The target is an OsmC family protein from the bacterium Rheinheimera pacifica, possibly only one domain of the full chain. The binder is a nanobody, a single antibody domain that reaches its target mainly through three variable loops, CDR1, CDR2 and CDR3, carried on a more constant framework. Numbering simply runs along each chain as shown, not by an antibody scheme.

Target sequence: MGIELRKSDSGTFRQTIRIRQHTLYADIAESIGGNGSAPDPHDLYDASLAACKAITVMMYAKNKNIPLEYVDLDLERDGAQEAKGLYILKVKLKFFGKLTEPDKQKLAEIAGKCPIHKLMTHSETQIITEVI

Starting binder sequence: EVQLVESGGGLVQPGGSLRLSCAASGFTSNDNYMAWFRQAPGKEREFVAESDEDGKTDYGASVVGRFTMSRDDSKNTVYLQMNSLRAEDTAVYYCAAWRFEGKGFALNYWGQGTLVTVSS

Predicted structure:
């Protein structure tokens, strides 16, 4: 099942994205000609990591019967050197539940092992683009 | 297809030792978290030990200092060395694999279990 991007009915750069039954939107900032009506592509890229870390930690805790109730995650982008190949995402995690300090330390370690983290840092991504 | 097969369970006296094995097929054990869990009659499943893909180990509080988990990647097998066994270690021991990659989160694979009985 793929991702389908189709024309949006509003805004010059706004995009409608379908993933199975789910709908997402993307746009760009007004300062560069968009409407700022939805997250930009970098925001979606960064958000995928945030979601991955939270879900991975929740699933790990469930399997080990660690009493984690929920996770708050704040992510800050530092892309100042992106053109030089350095893209920094600073993640702050807060864990809620009847947790010991060793529990919290383990959960933080597991967050660093989520699949999207590995894709972003340890994989060669091949992208094949065709005009049809 | 992923398959995990435990062996090495049995009857042992208090203070004794056993070594459990878990042979994996359908994936490489050094690409996954591997873990041991146990379940005693009438109790919830309890975390025993885990090993990450780099071989770093972690243990449940009830077994730390007595149990040692190790990996033999050439045989695609993980082990649980259980020393200083006590009656409360009596349980069915399960091997599990935990994936953090591919198409989904936490594709949990479990073995059939091997019974360990510690009694006089």
């Amino acid at each position: 099942m793929g991702i389908e991007l189709r024309k949006s009915d509003s805004g010059t750069f706004r995009q409608t994205i379908r993933i199975r039954q789910h709908t997402l939107y993307a746009d760009i900032a007004e300062s560069i000609g968009g409407n700022g009506s939805a997250p930009d592509p970098h925001d979606l890229y960064d958000a995928s990591l945030a979601a991955c870390k939270a879900i991975t930690v929740m699933m790990y805790a469930k399997n080990k019967n660690i009493p984690l109730e929920y996770v708050d995650l704040d992510l800050e982008r530092d892309g100042a050197q992106e053109a030089k190949g350095l893209y920094i995402l600073k993640v702050k995690l807060k864990f809620f539940g009847k947790l010991t300090e060793p529990d919290k330390q383990k959960l933080a370690e597991i967050a660093g092992k989520c699949p999207i983290h590995k894709l972003m840092t340890h994989s060669e991504t091949q992208i094949i683009t065709e005009v049809i | 297809e992923v398959q995990l097969v435990e062996s090495g369970g049995g009857l042992v006296q208090p203070g004794g030792s056993l070594r459990l094995s878990c042979a994996a097929s359908g994936f490489t054990s050094n690409d996954n978290y591997m873990a041991w869990f146990r379940q005693a009659p009438g109790k919830e499943r309890e975390f025993v030990a885990e090993s990450d893909e780099d071989g770093k180990t972690d243990y449940g509080a009830s077994v730390v200092g007595r149990f040692t988990m190790s990996r033999d990647d050439s045989k695609n097998t993980v082990y649980l060395q259980m020393n200083s066994l006590r009656a409360e270690d009596t349980a069915v021991y399960y091997c599990a694999a935990w994936r953090f990659e591919g198409k989904g989160f936490a594709l949990n694979y479990w073995g059939q279990g091997t019974l360990v009985t510690v009694s006089s």

Everything said here about structure and binding was computed by structure prediction; none of it was measured.

In its modelled pose, the starting nanobody sat on helical stretches of the target, with the neighboring loop residues R20 and N65 at the edge. Two kinds of surface met there. One was charged: the target's K64, K106, K113 and K118 offered positive charge, with the acidic E109 among them. The binder faced it with the acidic CDR2 residues E50, D52, E53 and D58, while its K56 paired with the target's E109. The other was greasy: the target's C52, I55, T56, M59 and P115 received F100 and F105 from CDR3. Between these regions, W98 packed on the target's Y60 and N63, Y33 from CDR1 lay against I110 and K113, and N108 hydrogen-bonded to N63. F37, R45 and F47 added framework contacts near N63, K64 and N65.

The first candidate carried D52G, in CDR2. In the D52G variant, the binder's hold on the target was predicted to be weaker, so the starting design remained the best design so far. D52 had formed a salt bridge with the target's K113, though it also sat near E109, which carries the same negative charge. The model gave no reliable placement for G52. Glycine has no charged side chain, so the loss of the attraction to K113 probably mattered more than relief from E109.

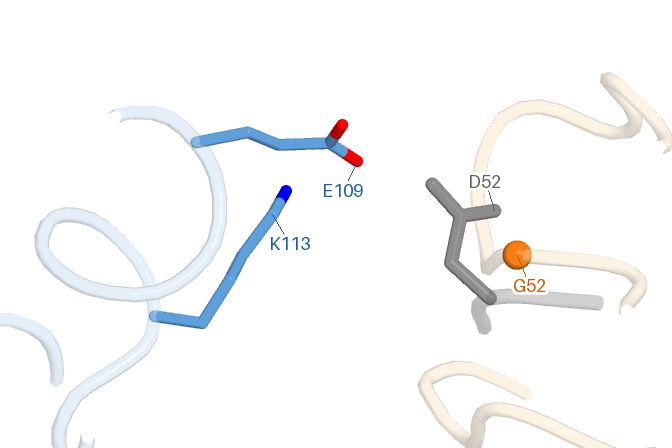
D52G in close-up, with the old side chain in gray, the new one in orange and the target's E109 and K113 in blue. Only one of the repeated predictions is pictured each time, with dashes for its possible hydrogen bonds; a bond that most other predictions lack is treated as absent in the text.

The next candidate carried D58Y, at the far end of CDR2. With D58Y in place, the binder's engagement with the target was expected to be severely impaired, and the replacement was not kept. D58 had formed salt bridges with the target's K64 and K106. Tyrosine is large and uncharged, so it could not replace those pairings, which is a likely reason for the drop. Y58 itself was not placed clearly enough for its new contacts to be read.

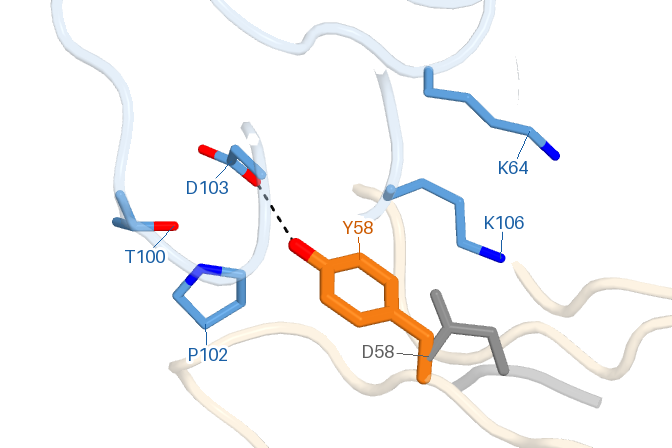
D58Y in close-up, with the target's K64, T100, P102, D103 and K106.

D58N and F105Y were then made together. Binding to the target under this pair was predicted to be impaired, and the best design so far stood. D58N removed the charge facing K64 and K106 while keeping a polar side chain of similar size. F105Y, in CDR3, added a hydroxyl to a ring that had packed on the target's C52, I55, M59 and P115. Either change could plausibly hurt, one by losing charge and the other by bringing polarity to a greasy patch. Neither new residue had a dependable pose, and the pair cannot show which was responsible.

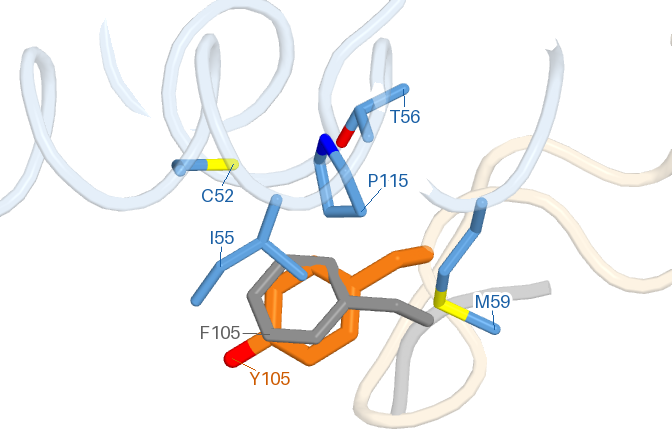
F105Y in close-up, with the target's C52, I55, T56, M59 and P115.

D58S, made alone, was worth a look, because it was predicted to impair binding to the target. The aspartate therefore stayed. Serine is small and polar but carries no charge, so it could not form the salt bridges D58 had made with the target's K64 and K106. That is the probable cost, although the position of S58 was too uncertain to interpret. Together with D58Y, this candidate suggests that neither a bulky nor a small neutral residue makes up for the missing acid.

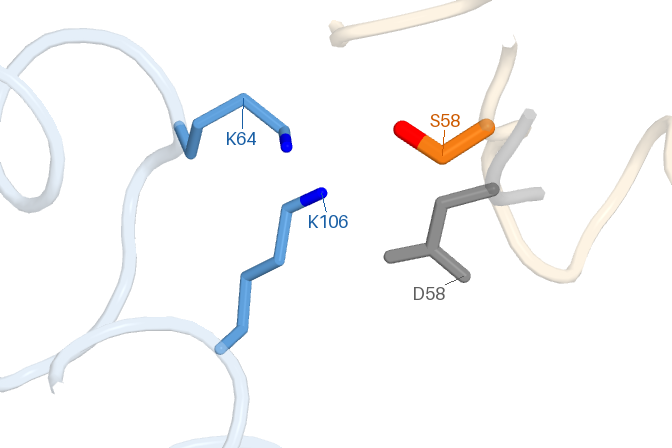
D58S in close-up, with the target's K64 and K106.

The following candidate carried N108L, near the end of CDR3. In the N108L variant, the binder's hold on the target was predicted to be stronger, and it became the best design so far. N108 had hydrogen-bonded to the target's N63; L108 packed against that same residue instead. Elsewhere, Y33 gained a hydrogen bond to E109, and F100 now packed on Y60 and K113. Against this, D52 lost its salt bridge with K113, E53 its bridge with K118, and K56 its bridge with E109. Leucine's greasier surface may have favored packing, but the mixed gains and losses don't fully explain the improvement.

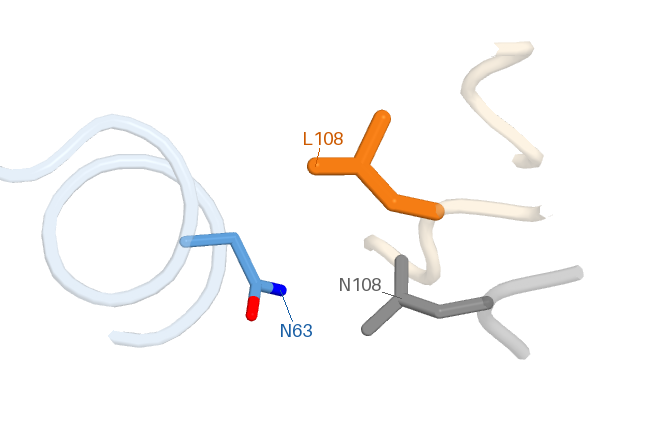
N108L in close-up, with the target's N63.

F100Y and G104N, both in CDR3, came next as a pair. If the binder took on both, its engagement with the target would likely be badly impaired, so neither was carried forward. F100 had packed on the target's Y60, I110 and K113, while its backbone hydrogen-bonded to K118. G104 had only marginal contact with M59. The variant gave no trustworthy view of either new residue. Tyrosine's added hydroxyl may have suited this packed site poorly, but G104N changed too, so the blame remains shared.

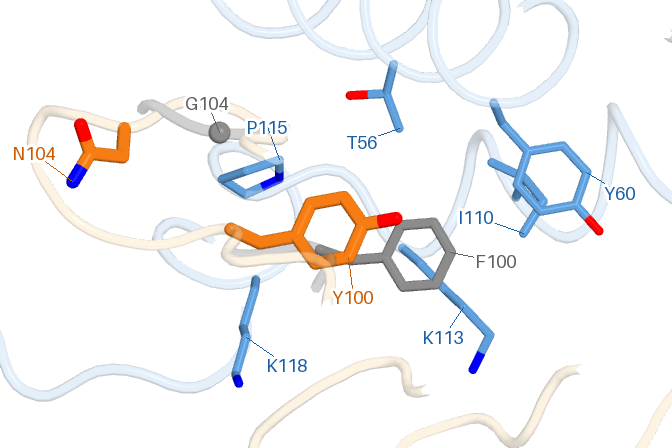
F100Y and G104N in close-up, with the target's T56, Y60, I110, K113, P115 and K118.

The next candidate joined E53Y in CDR2 to A106Y in CDR3. Binding to the target under this pair was predicted to be greatly impaired, and the best design so far was unchanged. E53 had held a salt bridge with the target's K113, which neutral tyrosine could not keep. A106 had packed on Y60, with its backbone hydrogen-bonded to N63. Replacing that small alanine with a large ring may have caused crowding. Neither tyrosine was confidently positioned, so their effects cannot be separated.

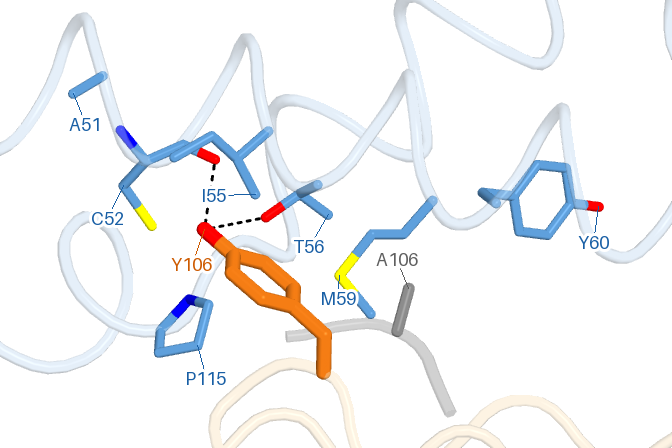
A106Y in close-up, with the target's A51, C52, I55, T56, M59, Y60 and P115.

F105I was then combined with A106Y. The pair was worth a look, because it was predicted to impair binding to the target, and it was set aside. F105 had packed on the target's C52, I55, M59 and P115. Isoleucine is also nonpolar but lacks the aromatic ring, while A106Y again put bulk where alanine had packed on Y60. A poor fit for the larger residue at 106 is one possible reason. The contacts of the new side chains could not be read with confidence, and F105I was never seen apart from its partner.

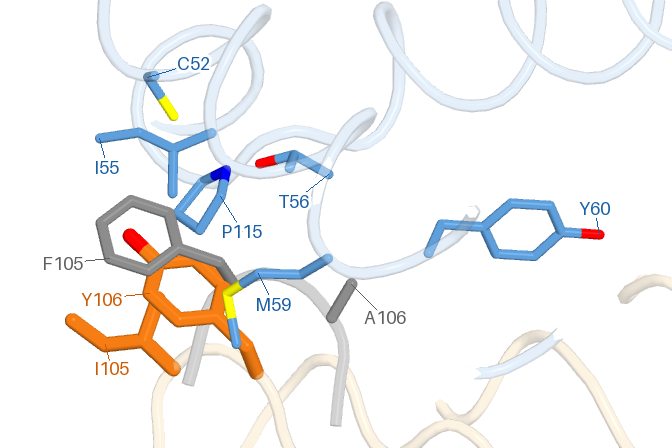
F105I and A106Y laid onto the earlier design's pose, with the target's C52, I55, T56, M59, Y60 and P115.

The next candidate paired F100Y with E101K in CDR3. In this variant, the binder's hold on the target was predicted to be much weaker, and both original residues were retained. F100 had the same role as before: packing on the target's Y60, I110 and K113, plus a backbone hydrogen bond to K118. E101 had only brushed P115. Its change to lysine reversed a charge near a lysine-rich surface, which may have added repulsion. F100Y had now appeared in two poor pairs, but never alone, and neither new side chain had a clear placement.

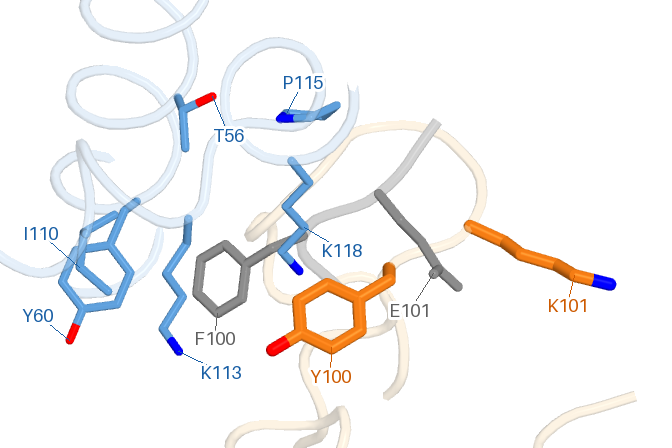
F100Y and E101K laid onto the earlier design's pose, with the target's T56, Y60, I110, K113, P115 and K118.

Y33F in CDR1 and K103R in CDR3 followed. If the binder took on both, its engagement with the target would likely be enhanced, and the pair entered the best design so far. Y33 had hydrogen-bonded to the target's E109 and packed on I110 and K113. F33 gave up the hydrogen bond but kept the packing, so the aromatic surface may be what counts most there. K103 had made no steady contact; R103 came near the target's R20, which has the same charge. L107 also gained packing on M59. The separate contributions remain unknown.

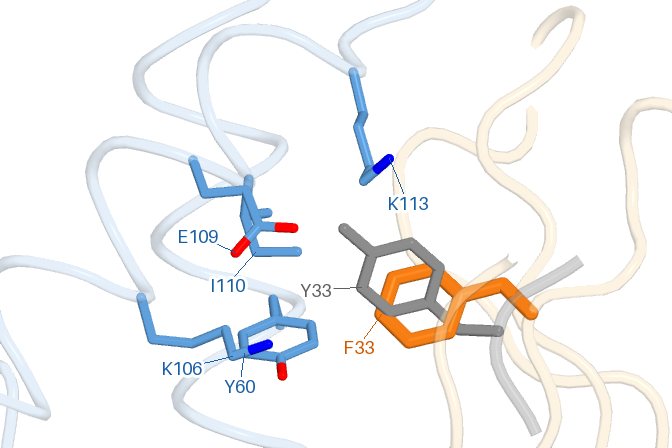
Y33F in close-up, with the target's Y60, K106, E109, I110 and K113.

The next candidate combined E53D in CDR2 with F105L in CDR3. Binding to the target under this pair was predicted to be improved, making it the best design so far. D53 kept the salt bridge with the target's K113, although it now sat near the like-charged E109. L105 kept packing on I55, M59 and P115 but lost touch with C52. F100 regained its backbone hydrogen bond to K118, while W98 and A106 lost contacts with N63, and L107 lost its packing on M59. Both replacements preserved the basic chemistry, acid for acid and nonpolar for nonpolar, which may be why they were tolerated. The contacts alone don't account for the gain.

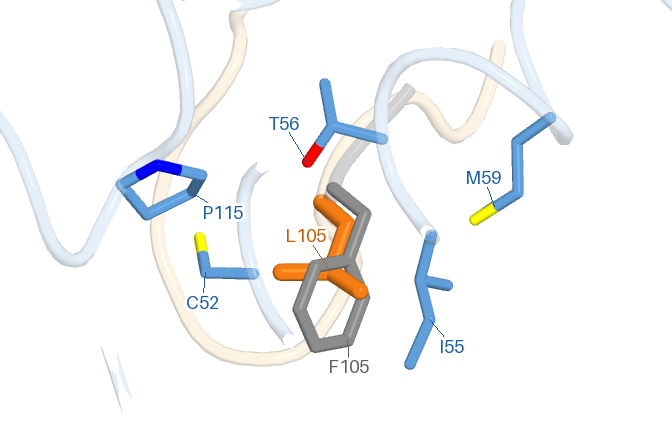
F105L in close-up, with the target's C52, I55, T56, M59 and P115.

D53P then changed that new aspartate alone. It was worth a look, because it was predicted to impair binding to the target severely, so D53 stayed. The aspartate had formed a salt bridge with the target's K113 while lying near E109. Proline has no charge with which to hold the lysine, a likely part of the problem. No firm pose emerged for P53. Since nothing else changed, the predicted loss belongs to this replacement.

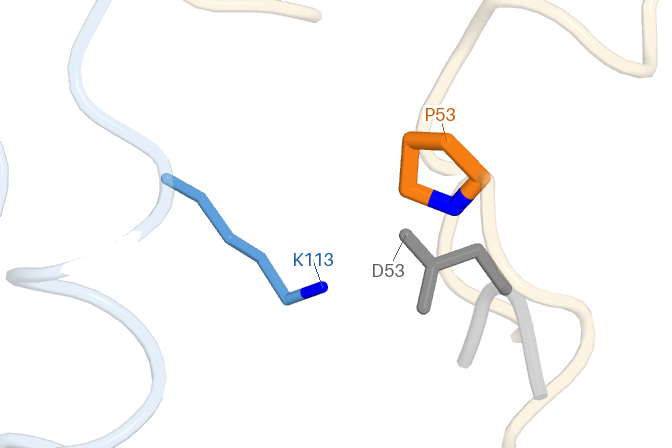
D53P in close-up, with the target's K113.

R99L and A106L, both in CDR3, were made together. In this variant, the binder's hold on the target was predicted to be weaker, and neither replacement was kept. R99 had made only slight contact with the target's K118, and L99 made none that lasted. A106 had packed on T56, M59 and Y60; L106 kept M59 and Y60 but lost T56. Nearby, L105 lost its packing on M59. The larger side chain at 106 may have disturbed its neighbors, though R99L could also have contributed.

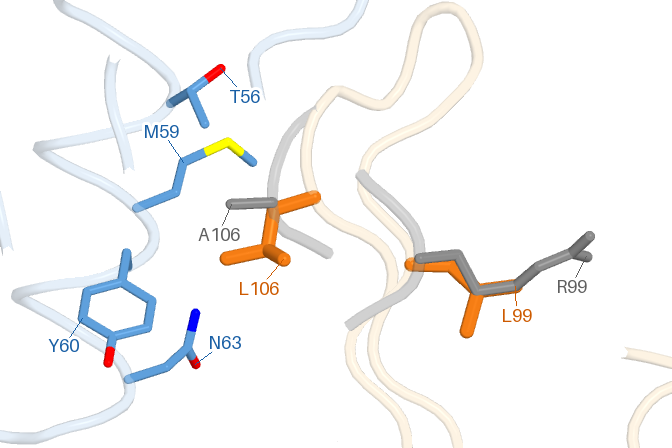
R99L and A106L in close-up, with the target's T56, M59, Y60 and N63.

The next pair was G102Y and L105M, again in CDR3. If the binder took on both, its engagement with the target would likely be strongly impaired, so the best design so far did not change. The contacts offer little explanation. Both G102 and Y102 only grazed the target's P115, and M105 packed on I55, M59 and P115 just as L105 had. W98 even gained packing on N63, while R103 moved out of the range of like-charged R20. The cause may lie in something these contacts don't capture, and the pair leaves it unassigned.

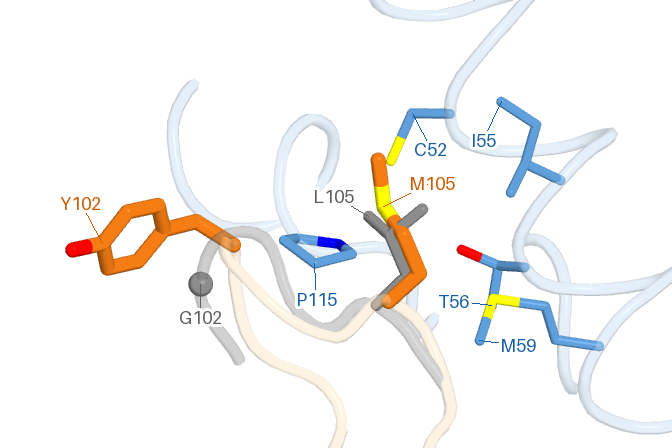
G102Y and L105M in close-up, with the target's C52, I55, T56, M59 and P115.

F100L came next, together with G104E. Binding to the target under this pair was predicted to be greatly impaired, and both were dropped. F100 had packed on the target's T56, Y60, I110 and K113, with a backbone hydrogen bond to K118; L100 packed only on K113. G104's faint contact with M59 also disappeared. New salt bridges, from D54 to K113 and from K56 to E109, did not rescue the prediction. The loss of the aromatic ring probably reduced the packing, though G104E may have added to the harm.

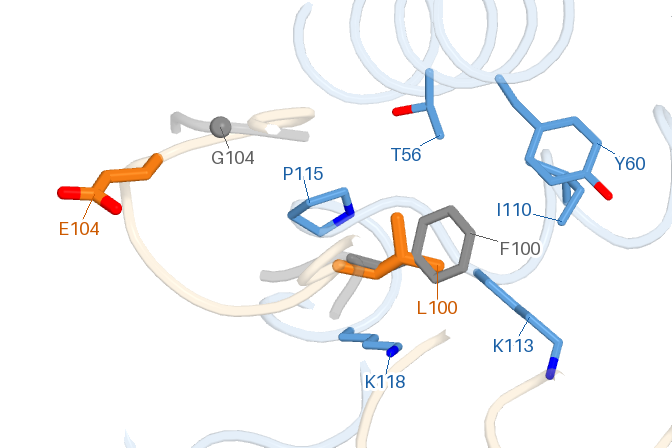
F100L and G104E in close-up, with the target's T56, Y60, I110, K113, P115 and K118.

F100L then appeared with L108E. The pair was worth a look, because it was predicted to impair binding to the target severely, and the best design so far held its place. F100 had the same broad packing and backbone hydrogen bond as before, while L108 had packed on the target's N63. L108E put a charge where a nonpolar side chain had been favored, a plausible further cost. The prediction was too unsure to show what either new residue touched, so the damage cannot be divided between them.

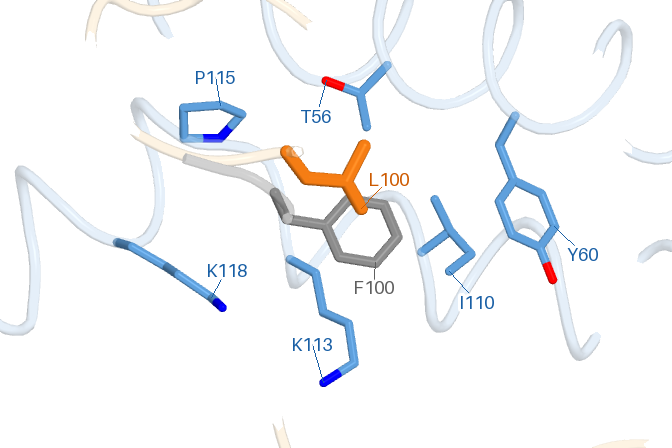
F100L in close-up, with the target's T56, Y60, I110, K113, P115 and K118.

D53K in CDR2 was next paired with A106W in CDR3. In this variant, the binder's hold on the target was predicted to be much weaker, and neither replacement was adopted. D53 had paired with the target's K113, so lysine would put like charge against like, a probable source of repulsion. A106 had packed on T56, M59 and Y60, and tryptophan is far bulkier than alanine. With both residues lacking a believable pose, their shares of the loss stayed unresolved.

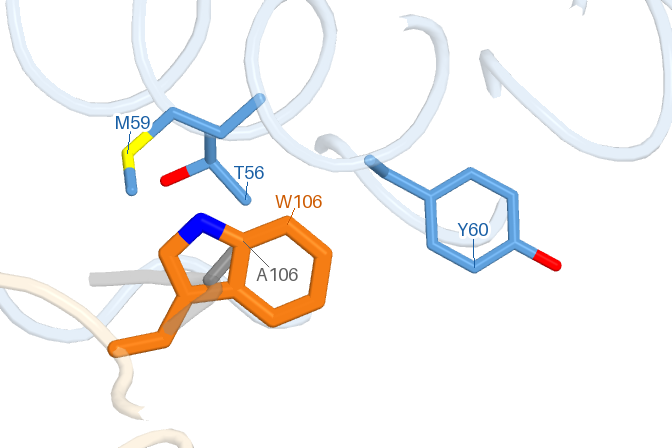
A106W in close-up, with the target's T56, M59 and Y60.

The last candidate combined F33H in CDR1 with D58A in CDR2. If the binder took on both, its engagement with the target would likely be badly impaired, so neither was carried forward. F33 had packed on the target's I110 and K113, and histidine is a more polar ring. D58 had formed a salt bridge with K64, which uncharged alanine could not make. Losing that charge fits the earlier results at 58, but F33H may have contributed as well. Neither residue settled into a pose that could be interpreted.

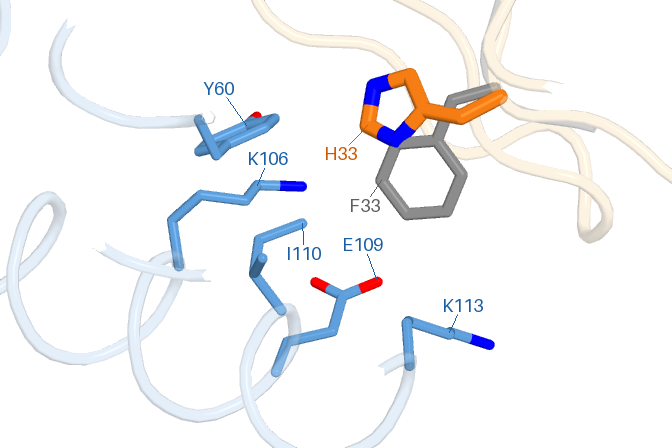
F33H laid onto the earlier design's pose, with the target's Y60, K106, E109, I110 and K113.

The best design overall was therefore the one carrying Y33F, E53D, K103R, F105L and N108L. Its binding was predicted to be much stronger than that of the starting design, with moderate confidence in the modelled interface.

Final binder sequence: EVQLVESGGGLVQPGGSLRLSCAASGFTSNDNFMAWFRQAPGKEREFVAESDDDGKTDYGASVVGRFTMSRDDSKNTVYLQMNSLRAEDTAVYYCAAWRFEGRGLALLYWGQGTLVTVSS

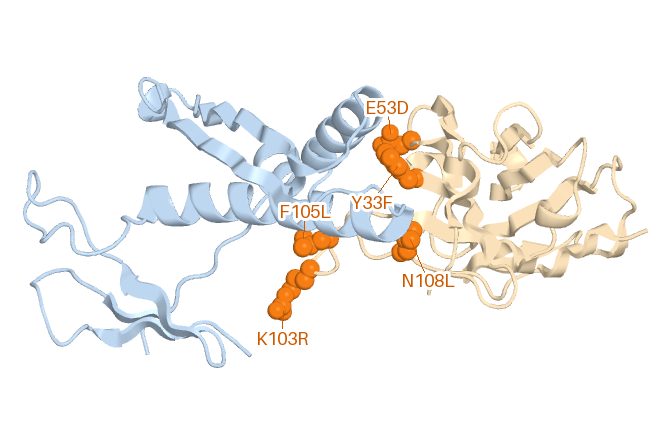
The whole final complex, with the target in pale blue, the binder in pale orange and the side chains that differ from the start as orange spheres.

The predictions favor a binder that meets this target's lysines with acids and its greasy patch with nonpolar side chains. In CDR2, position 58 calls for a negative charge near K64: tyrosine and serine each weakened predicted binding alone, and asparagine and alanine did so in pairs. Position 53 also favors an acid facing K113. Aspartate arrived in an improved pair, proline alone was strongly unfavorable, and tyrosine and lysine belonged to poor pairs. Position 52 favored aspartate over glycine, even though its salt bridge with K113 was absent from the final model. E50, which touches Y60, K64 and K106, was never varied, so its importance is only inferred from its contacts.

In CDR3, phenylalanine at 100 is the safest choice, since every pair containing tyrosine or leucine there did much worse. Position 105 needs a nonpolar side chain toward I55, M59 and P115. Leucine came in with an improved pair, but the poor pairs with isoleucine and methionine show that greasiness alone may not be enough. Position 106 appears to want a small residue, as tyrosine, leucine and tryptophan all appeared in weakened pairs. Leucine at 108 has the clearest support, having improved the prediction alone, while glutamate there belonged to a poor pair.

In CDR1, phenylalanine at 33 is favored for packing on I110 and K113, with histidine a doubtful substitute. The chief things to avoid are neutral or positive side chains facing the lysines, bulk at 106, and loss of the phenylalanine at 100. Where replacements were made only in pairs, these remain leanings to check one change at a time.